The starting design is a 77-residue minibinder that rests two helices against its target, acylphosphatase. All structures here are computed, and every statement about binding is a prediction drawn from a modeled interface rather than a measurement.

Target sequence: MDFKESYFKKVDLLPLLRDMKRIIIDVYGRVQGVFFRATTRKKARKWGLSGYVKNMSDGSVHIEAEGPQEKLENLLEFAHKGPSFANVKNVESSYEEASNEFNGFNVRY

Starting design: QLPGETKEERKARILRGMGEEYQNVLRYYKYAFEKLKRDKGELGKFSAADERNYQAELKEFKQLFEDDVAEVHRQFP

Predicted complex (target, then binder):
């Protein structure tokens, strides 16, 4: 059995900071034209996340989202799978401090 | 936004693209369902529940499309 108790002890300060983060996600593959943006908006709104999703000219889907880290992890997990008939080949992601600049979650065109 | 494009022209282009995406998704689902029907049919396992699930997913995609259209109208009144 693999225990990770020491891992959690090193992050005790998170509750004091409201545990809000920002994730930036870039999704590569056959990911445009398959409702990736619409499905992302639906899931992000369900999870109470703010931010946006946009198709990029290089064929990728770009997502920026803010909210509790656990909900951002749900969004990242979805991005790795994609909606039906998406073919996700690569996902790049990074975390930042939340800036609280978004109102709701929207598709940007 | 394209150079020289009015707001109205941009809205129309976005709506057309959304419609094309919707038709593309419907085509993918029809193809996938026909495959499922063949695969399960060969095993004697295709059921009325499979048909109901397919119809439910089509309804969900229509709702996603309608929600997208409504949002475009909100962003480009």
């Amino acid at each position: 059995m693999d225990f990770k108790e020491s891992y959690f002890k090193k992050v005790d300060l998170l509750p004091l900071l409201r545990d809000m983060k920002r994730i930036i996600i870039d999704v590569y593959g056959r990911v445009q034209g398959v409702f990736f943006r619409a499905t992302t908006r639906k899931k992000a709104r369900k999870w109470g996340l703010s931010g946006y999703v946009k198709n990029m000219s290089d064929g990728s889907v770009h997502i920026e989202a803010e909210g509790p880290q656990e909900k951002l992890e749900n969004l990242l997990e979805f991005a790795h799978k994609g909606p039906s008939f998406a073919n996700v080949k690569n996902v790049e992601s990074s975390y930042e401090e939340a800036s609280n600049e978004f109102n709701g979650f929207n598709v940007r065109y | 936004q394209l150079p020289g494009e009015t707001k109205e022209e941009r809205k129309a282009r976005i709506l057309r693209g959304m419609g094309e995406e919707y038709q593309n998704v419907l085509r993918y689902y029809k193809y996938a369902f026909e495959k499922l029907k063949r695969d399960k049919g060969e095993l004697g396992k295709f059921s009325a529940a499979d048909e109901r699930n397919y119809q439910a997913e089509l309804k969900e995609f229509k709702q996603l499309f309608e929600d997208d259209v409504a949002e475009v109208h909100r962003q480009f009144p």

The binder's first helix runs along target loops, meeting Y109, the stretch from G33 to F35, and F85. Its second helix also covers target F35 and Y109, and presents acidic side chains to R41, K42 and R45 on a target helix. Each trial edits the reference, the best design so far, which is initially the starting design.

## Trial 1: position 67

The edit D to M at position 67, in the second helix, is predicted to weaken binding greatly. Binder D67 only grazes target R41, yet the variant cannot be placed reliably on the target. Losing negative charge near a basic surface may matter, but so slight a contact does not explain the size of the effect.

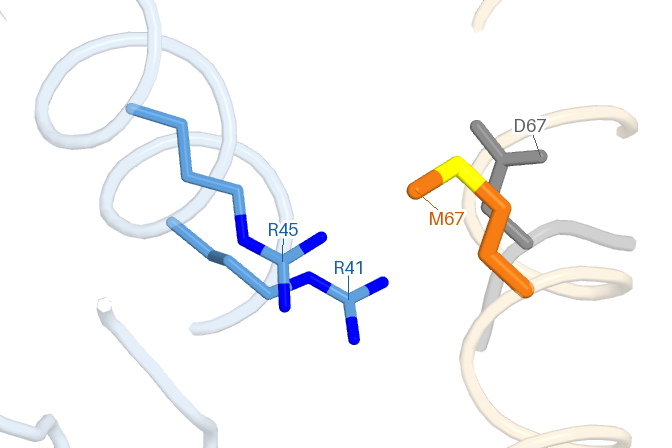
D to M at position 67, with the old side chain in gray, the new one in orange, and target R41 and R45 in blue. The close-ups each come from a single predicted structure, whose polar contacts are dashed; the text counts only contacts that most of the models share.

## Trial 2: position 21

Changing E to W at position 21, in the first helix, is strongly disfavored by the calculation. Binder E21 lies against target G33 and F35, hydrogen-bonds to the backbone of V34 and F35, and forms a salt bridge with R37. The variant has no dependable pose, probably because a bulky indole cannot replace the carboxylate's polar interactions.

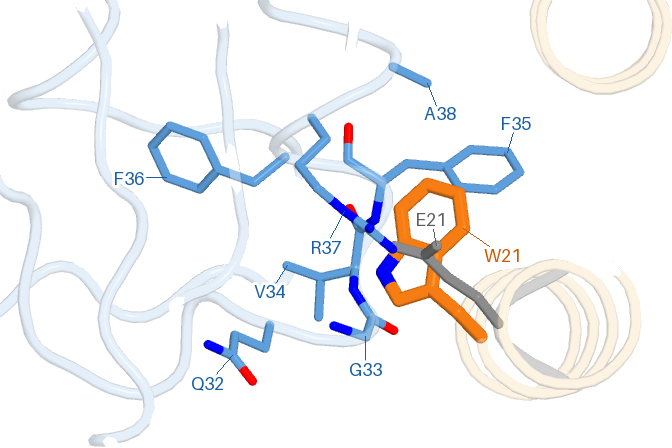
E to W at position 21, overlaid on the reference pose beside target Q32 through A38.

## Trial 3: position 71

With E to I at position 71, the design is predicted to bind far more weakly. Binder E71, in the second helix, makes a salt bridge with target R45. Isoleucine offers that arginine no charged partner, which may be why the model finds no convincing bound arrangement.

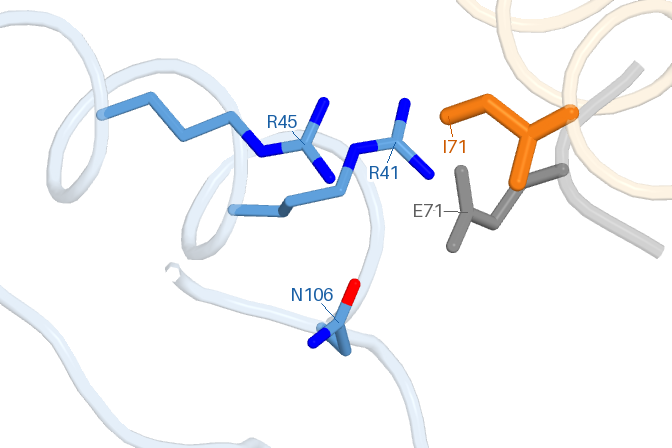
E to I at position 71, with target R41, R45 and N106.

## Trial 4: position 71

The edit E to K at position 71 is computed to be highly unfavorable. Lysine puts a positive charge where glutamate pairs with target R45. Repulsion is a plausible cause, although the variant's placement is too uncertain to show it.

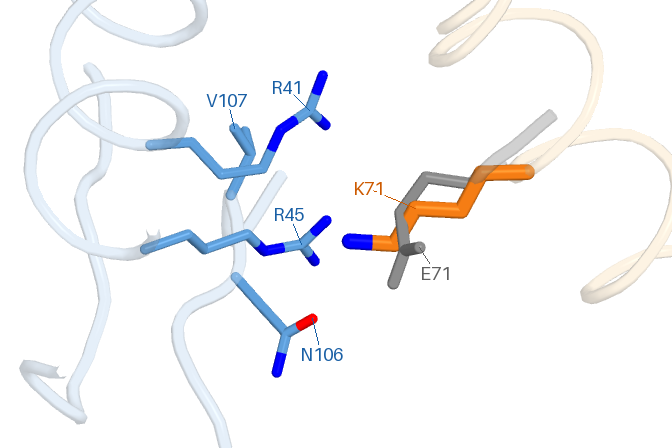
E to K at position 71, superimposed on the reference pose near target R41, R45, N106 and V107.

## Trial 5: position 21

A large loss of binding is predicted for E to L at position 21. Leucine is much nearer glutamate in size than tryptophan is, yet it too yields no trustworthy complex. This suggests that the problem goes beyond bulk, to the missing bonds with the target's loop backbone and R37.

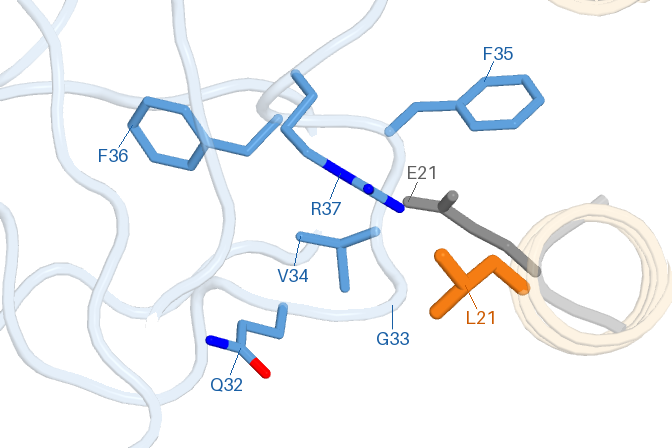
E to L at position 21, laid onto the reference pose with target Q32 through R37.

## Trial 6: position 25

The calculation strongly disfavors V to Y at position 25. Binder V25, a turn along the first helix from E21, nestles against target V34 and F35. No reliable pose emerges for the variant, and the aromatic ring may be too large for the space valine fills.

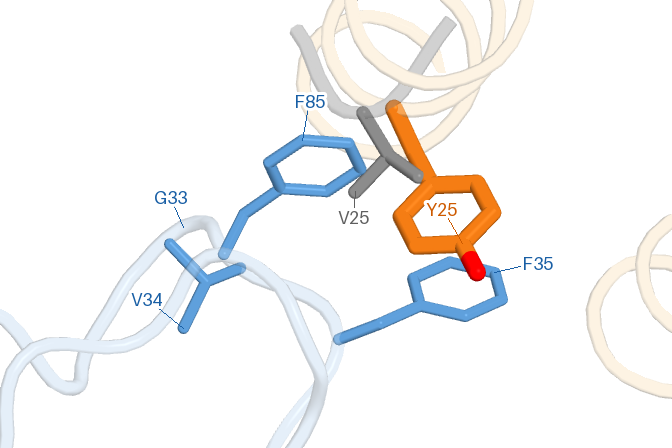
V to Y at position 25, with target G33, V34, F35 and F85.

## Trial 7: position 29

The edit Y to F at position 29, in the first helix, is predicted to weaken binding. Either ring rests on target F85, and binder F65 gains contact with target F35 in the variant. Only a hydroxyl is removed, and the contacts do not account for the penalty.

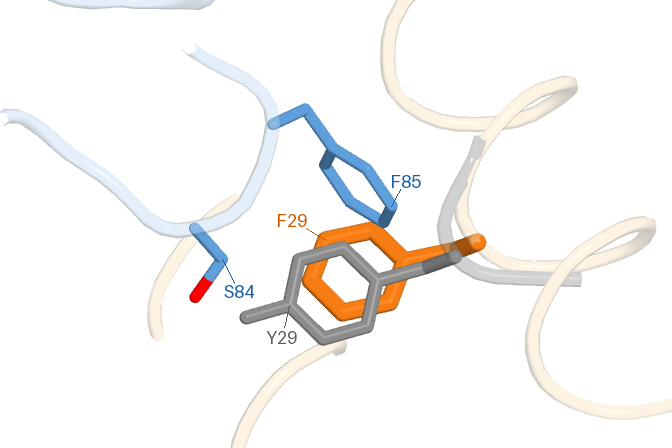
Y to F at position 29, beside target S84 and F85.

## Trial 8: position 28

Changing Y to D at position 28 leaves predicted binding about the same, and the edit is not kept. The first-helix tyrosine lies against target F85, which aspartate scarcely reaches. Binder N24 also loses its hydrogen bond to the backbone of target G33. Neither interaction appears essential in this setting.

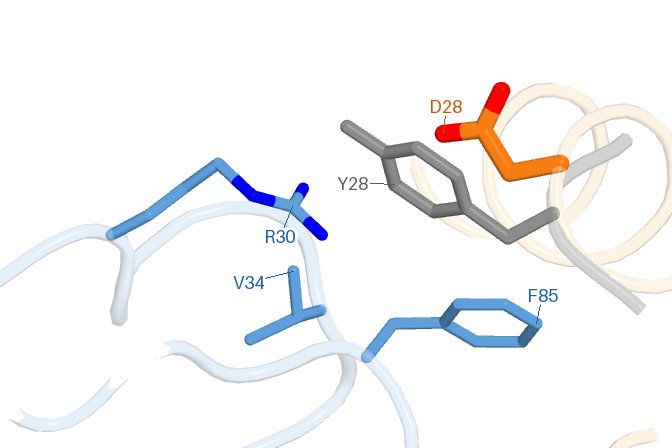
Y to D at position 28, with target R30, V34 and F85.

## Trial 9: position 61

The edit F to Y at position 61 is computed to be roughly neutral, so the reference stands. Both rings reach from the second helix to target F35, and this preserved packing probably explains the tolerance. The hydrogen bond from binder N24 to target G33 again disappears without evident cost.

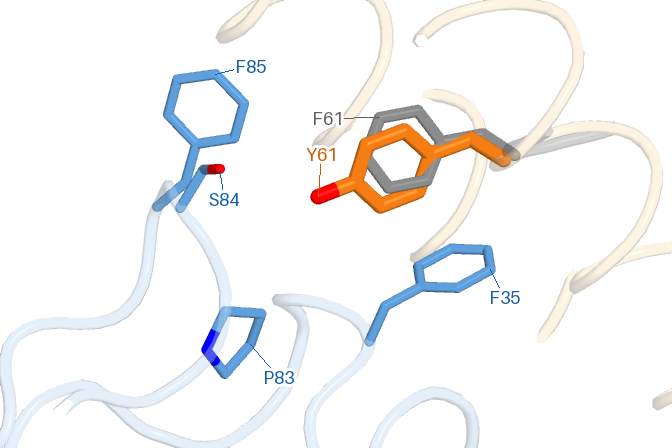
F to Y at position 61, among target F35, P83, S84 and F85.

## Trial 10: position 25

A variant with V to K at position 25 is predicted to bind much more weakly. Its position on the target is unresolved, but lysine would bring a long, charged chain against nonpolar target V34 and F35. Together with the tyrosine result, this points to a site suited to a compact hydrophobic residue.

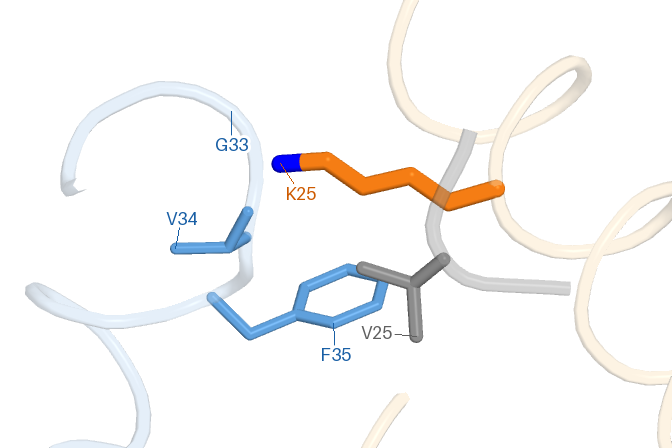
V to K at position 25, next to target G33, V34 and F35.

## Trial 11: position 71

The edit E to D at position 71 is favored by the calculation and enters the reference. Whereas glutamate pairs with target R45 alone, aspartate forms salt bridges with both R41 and R45. Unlike isoleucine or lysine, it keeps the negative charge, and its shorter chain seems to hold that charge where the arginines can share it.

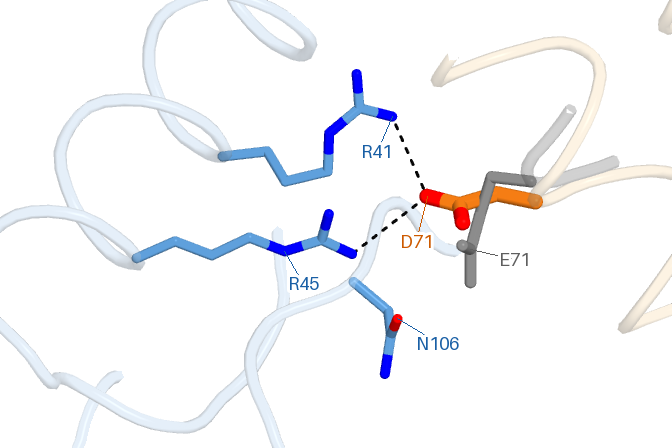
E to D at position 71, with target R41, R45 and N106.

## Trial 12: position 72

Changing V to R at position 72 is predicted to weaken binding sharply. Binder V72 gives target Y109 a nonpolar surface on the second helix. The variant cannot be positioned with confidence; arginine may crowd the tyrosine, and it adds positive charge near an already basic face of the target.

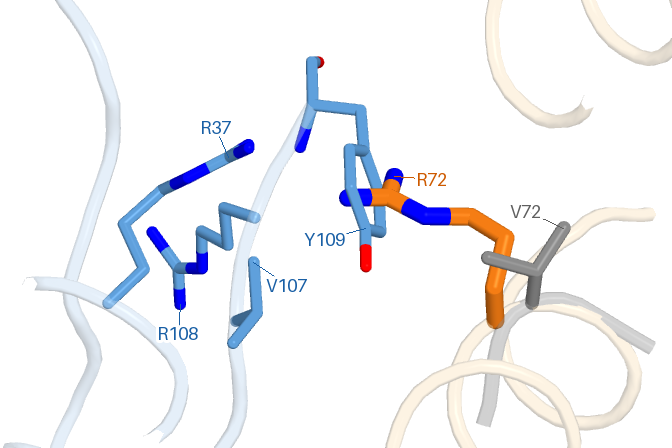
V to R at position 72, overlaid on the reference pose with target R37, V107, R108 and Y109.

## Trial 13: position 21

The edit E to H at position 21 is computed to be very unfavorable. Histidine can form hydrogen bonds, but like tryptophan and leucine it leaves the complex ill defined. All three lack the carboxylate, which appears necessary to engage target R37 and the loop backbone together.

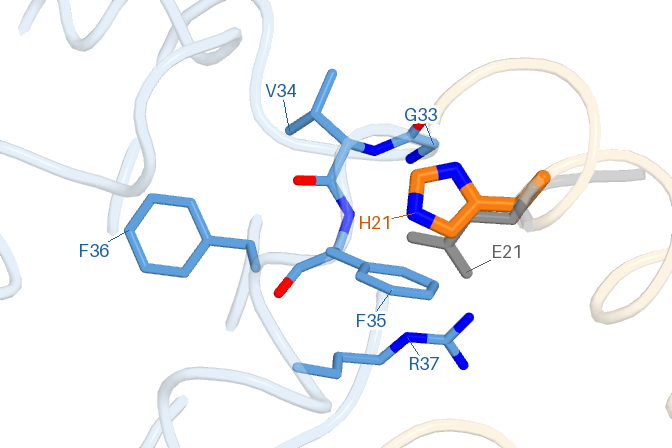
E to H at position 21, superimposed on the reference pose beside target G33 through R37.

## Trial 14: position 18

With M to I at position 18, the design is predicted to bind far more tightly, and the edit is carried forward alongside binder D71. Methionine at this first-helix site only brushes target Y109, whereas isoleucine packs against it. The branched, less flexible side chain plausibly completes a hydrophobic seat for the tyrosine with binder I14 and V72.

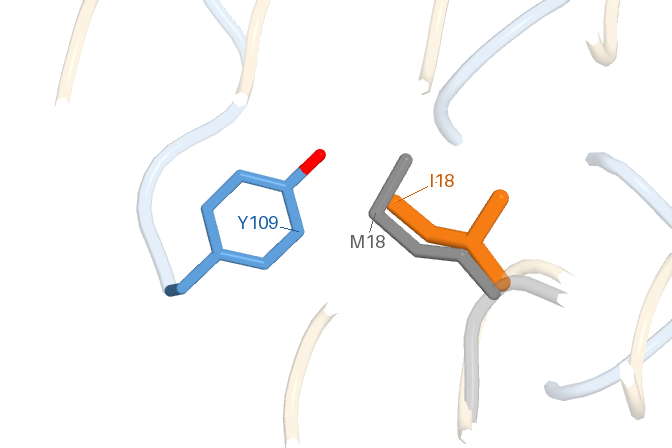
M to I at position 18, beside target Y109.

## Trial 15: position 68

The edit D to L at position 68, in the second helix, makes little difference to predicted binding and is not retained. Aspartate's salt bridge with target R41 gives way to leucine packing against target F35, A38 and V107. Elsewhere, binder F65 gains contact with target F35, binder D71 loses its bridge to target R45, and the like-charge approach of binder R74 shifts from target R45 to R41. The added nonpolar contact may roughly offset the lost charge pairing.

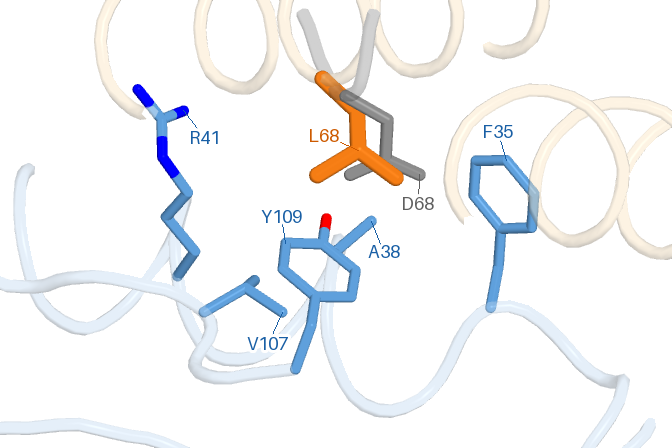
D to L at position 68, with target F35, A38, R41, V107 and Y109.

## Trial 16: position 24

The calculation is essentially indifferent to N to Q at position 24, and the reference is unchanged. The first-helix asparagine hydrogen-bonds to the backbone of target G33, while the longer glutamine makes only glancing contact. As in trials 8 and 9, this bond seems to contribute little.

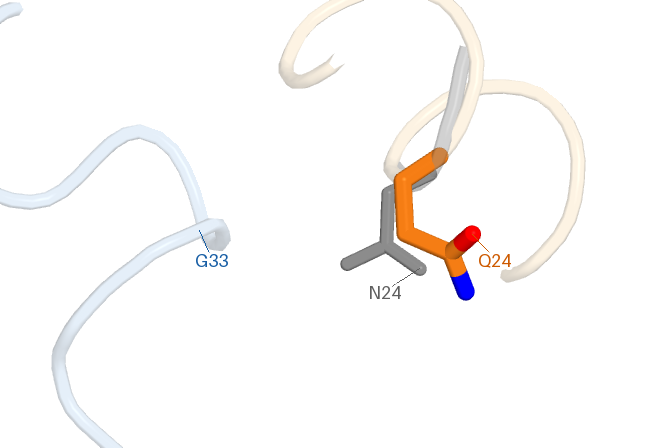
N to Q at position 24, near target G33.

## Trial 17: position 29

The edit Y to A at position 29 is predicted to strengthen binding and is kept. Alanine still touches target F85, and new packing appears between binder Y28 and target R30, binder E57 and target F85, and binder F76 and target Y109. Removing the ring may let the binder settle more closely, an adjustment that phenylalanine would not allow, although that edit is tested on an earlier reference.

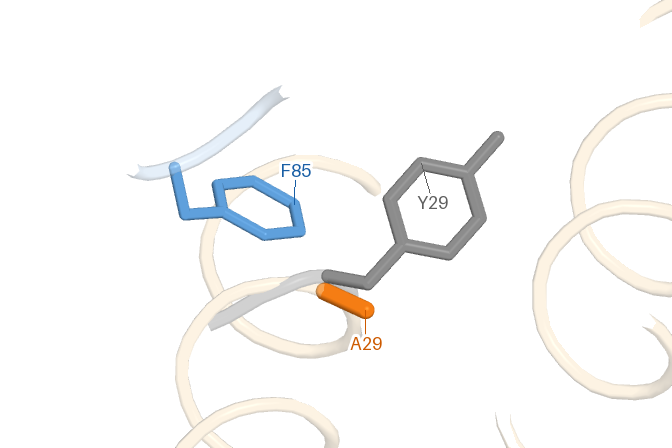
Y to A at position 29, beside target F85.

## The resulting design

The best design overall combines E to D at position 71, M to I at position 18 and Y to A at position 29. It is predicted to bind far more tightly than the starting design, and its interface is modeled with confidence.

Final design: QLPGETKEERKARILRGIGEEYQNVLRYAKYAFEKLKRDKGELGKFSAADERNYQAELKEFKQLFEDDVADVHRQFP

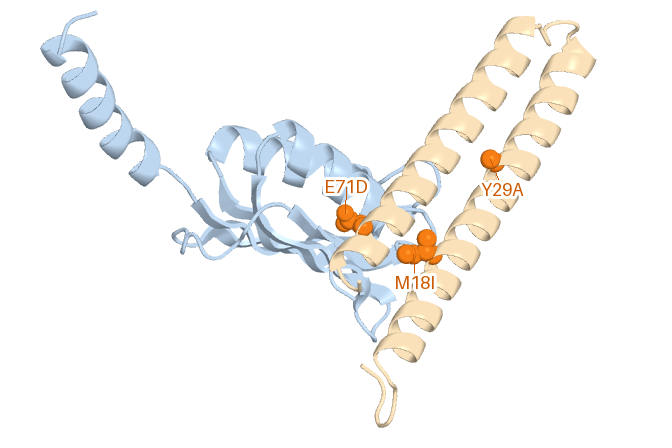
The whole final complex, with the target in pale blue, the binder in pale orange, and side chains that differ from the start as orange spheres.

## What the target wants from a binder

At the target's G33 to F35 loop, the predictions favor glutamate at binder position 21, where it joins the backbone and R37, and a compact hydrophobic residue such as valine at 25. Either phenylalanine or tyrosine at binder position 61 serves to cover target F35. Around target Y109, they favor branched nonpolar side chains, with isoleucine at binder position 18 and valine at 72. Beside target F85, alanine at binder position 29 is preferred to an aromatic ring.

Facing the target's basic helix, the predictions favor acidic residues, particularly aspartate at binder positions 67 and 71. Position 68 can trade its charge for leucine packing, and positions 24 and 28 tolerate the substitutions tried. The changes to avoid, by these calculations, are removing the carboxylate at binder position 21, 67 or 71, placing a bulky or positively charged side chain at 25, and introducing arginine at 72.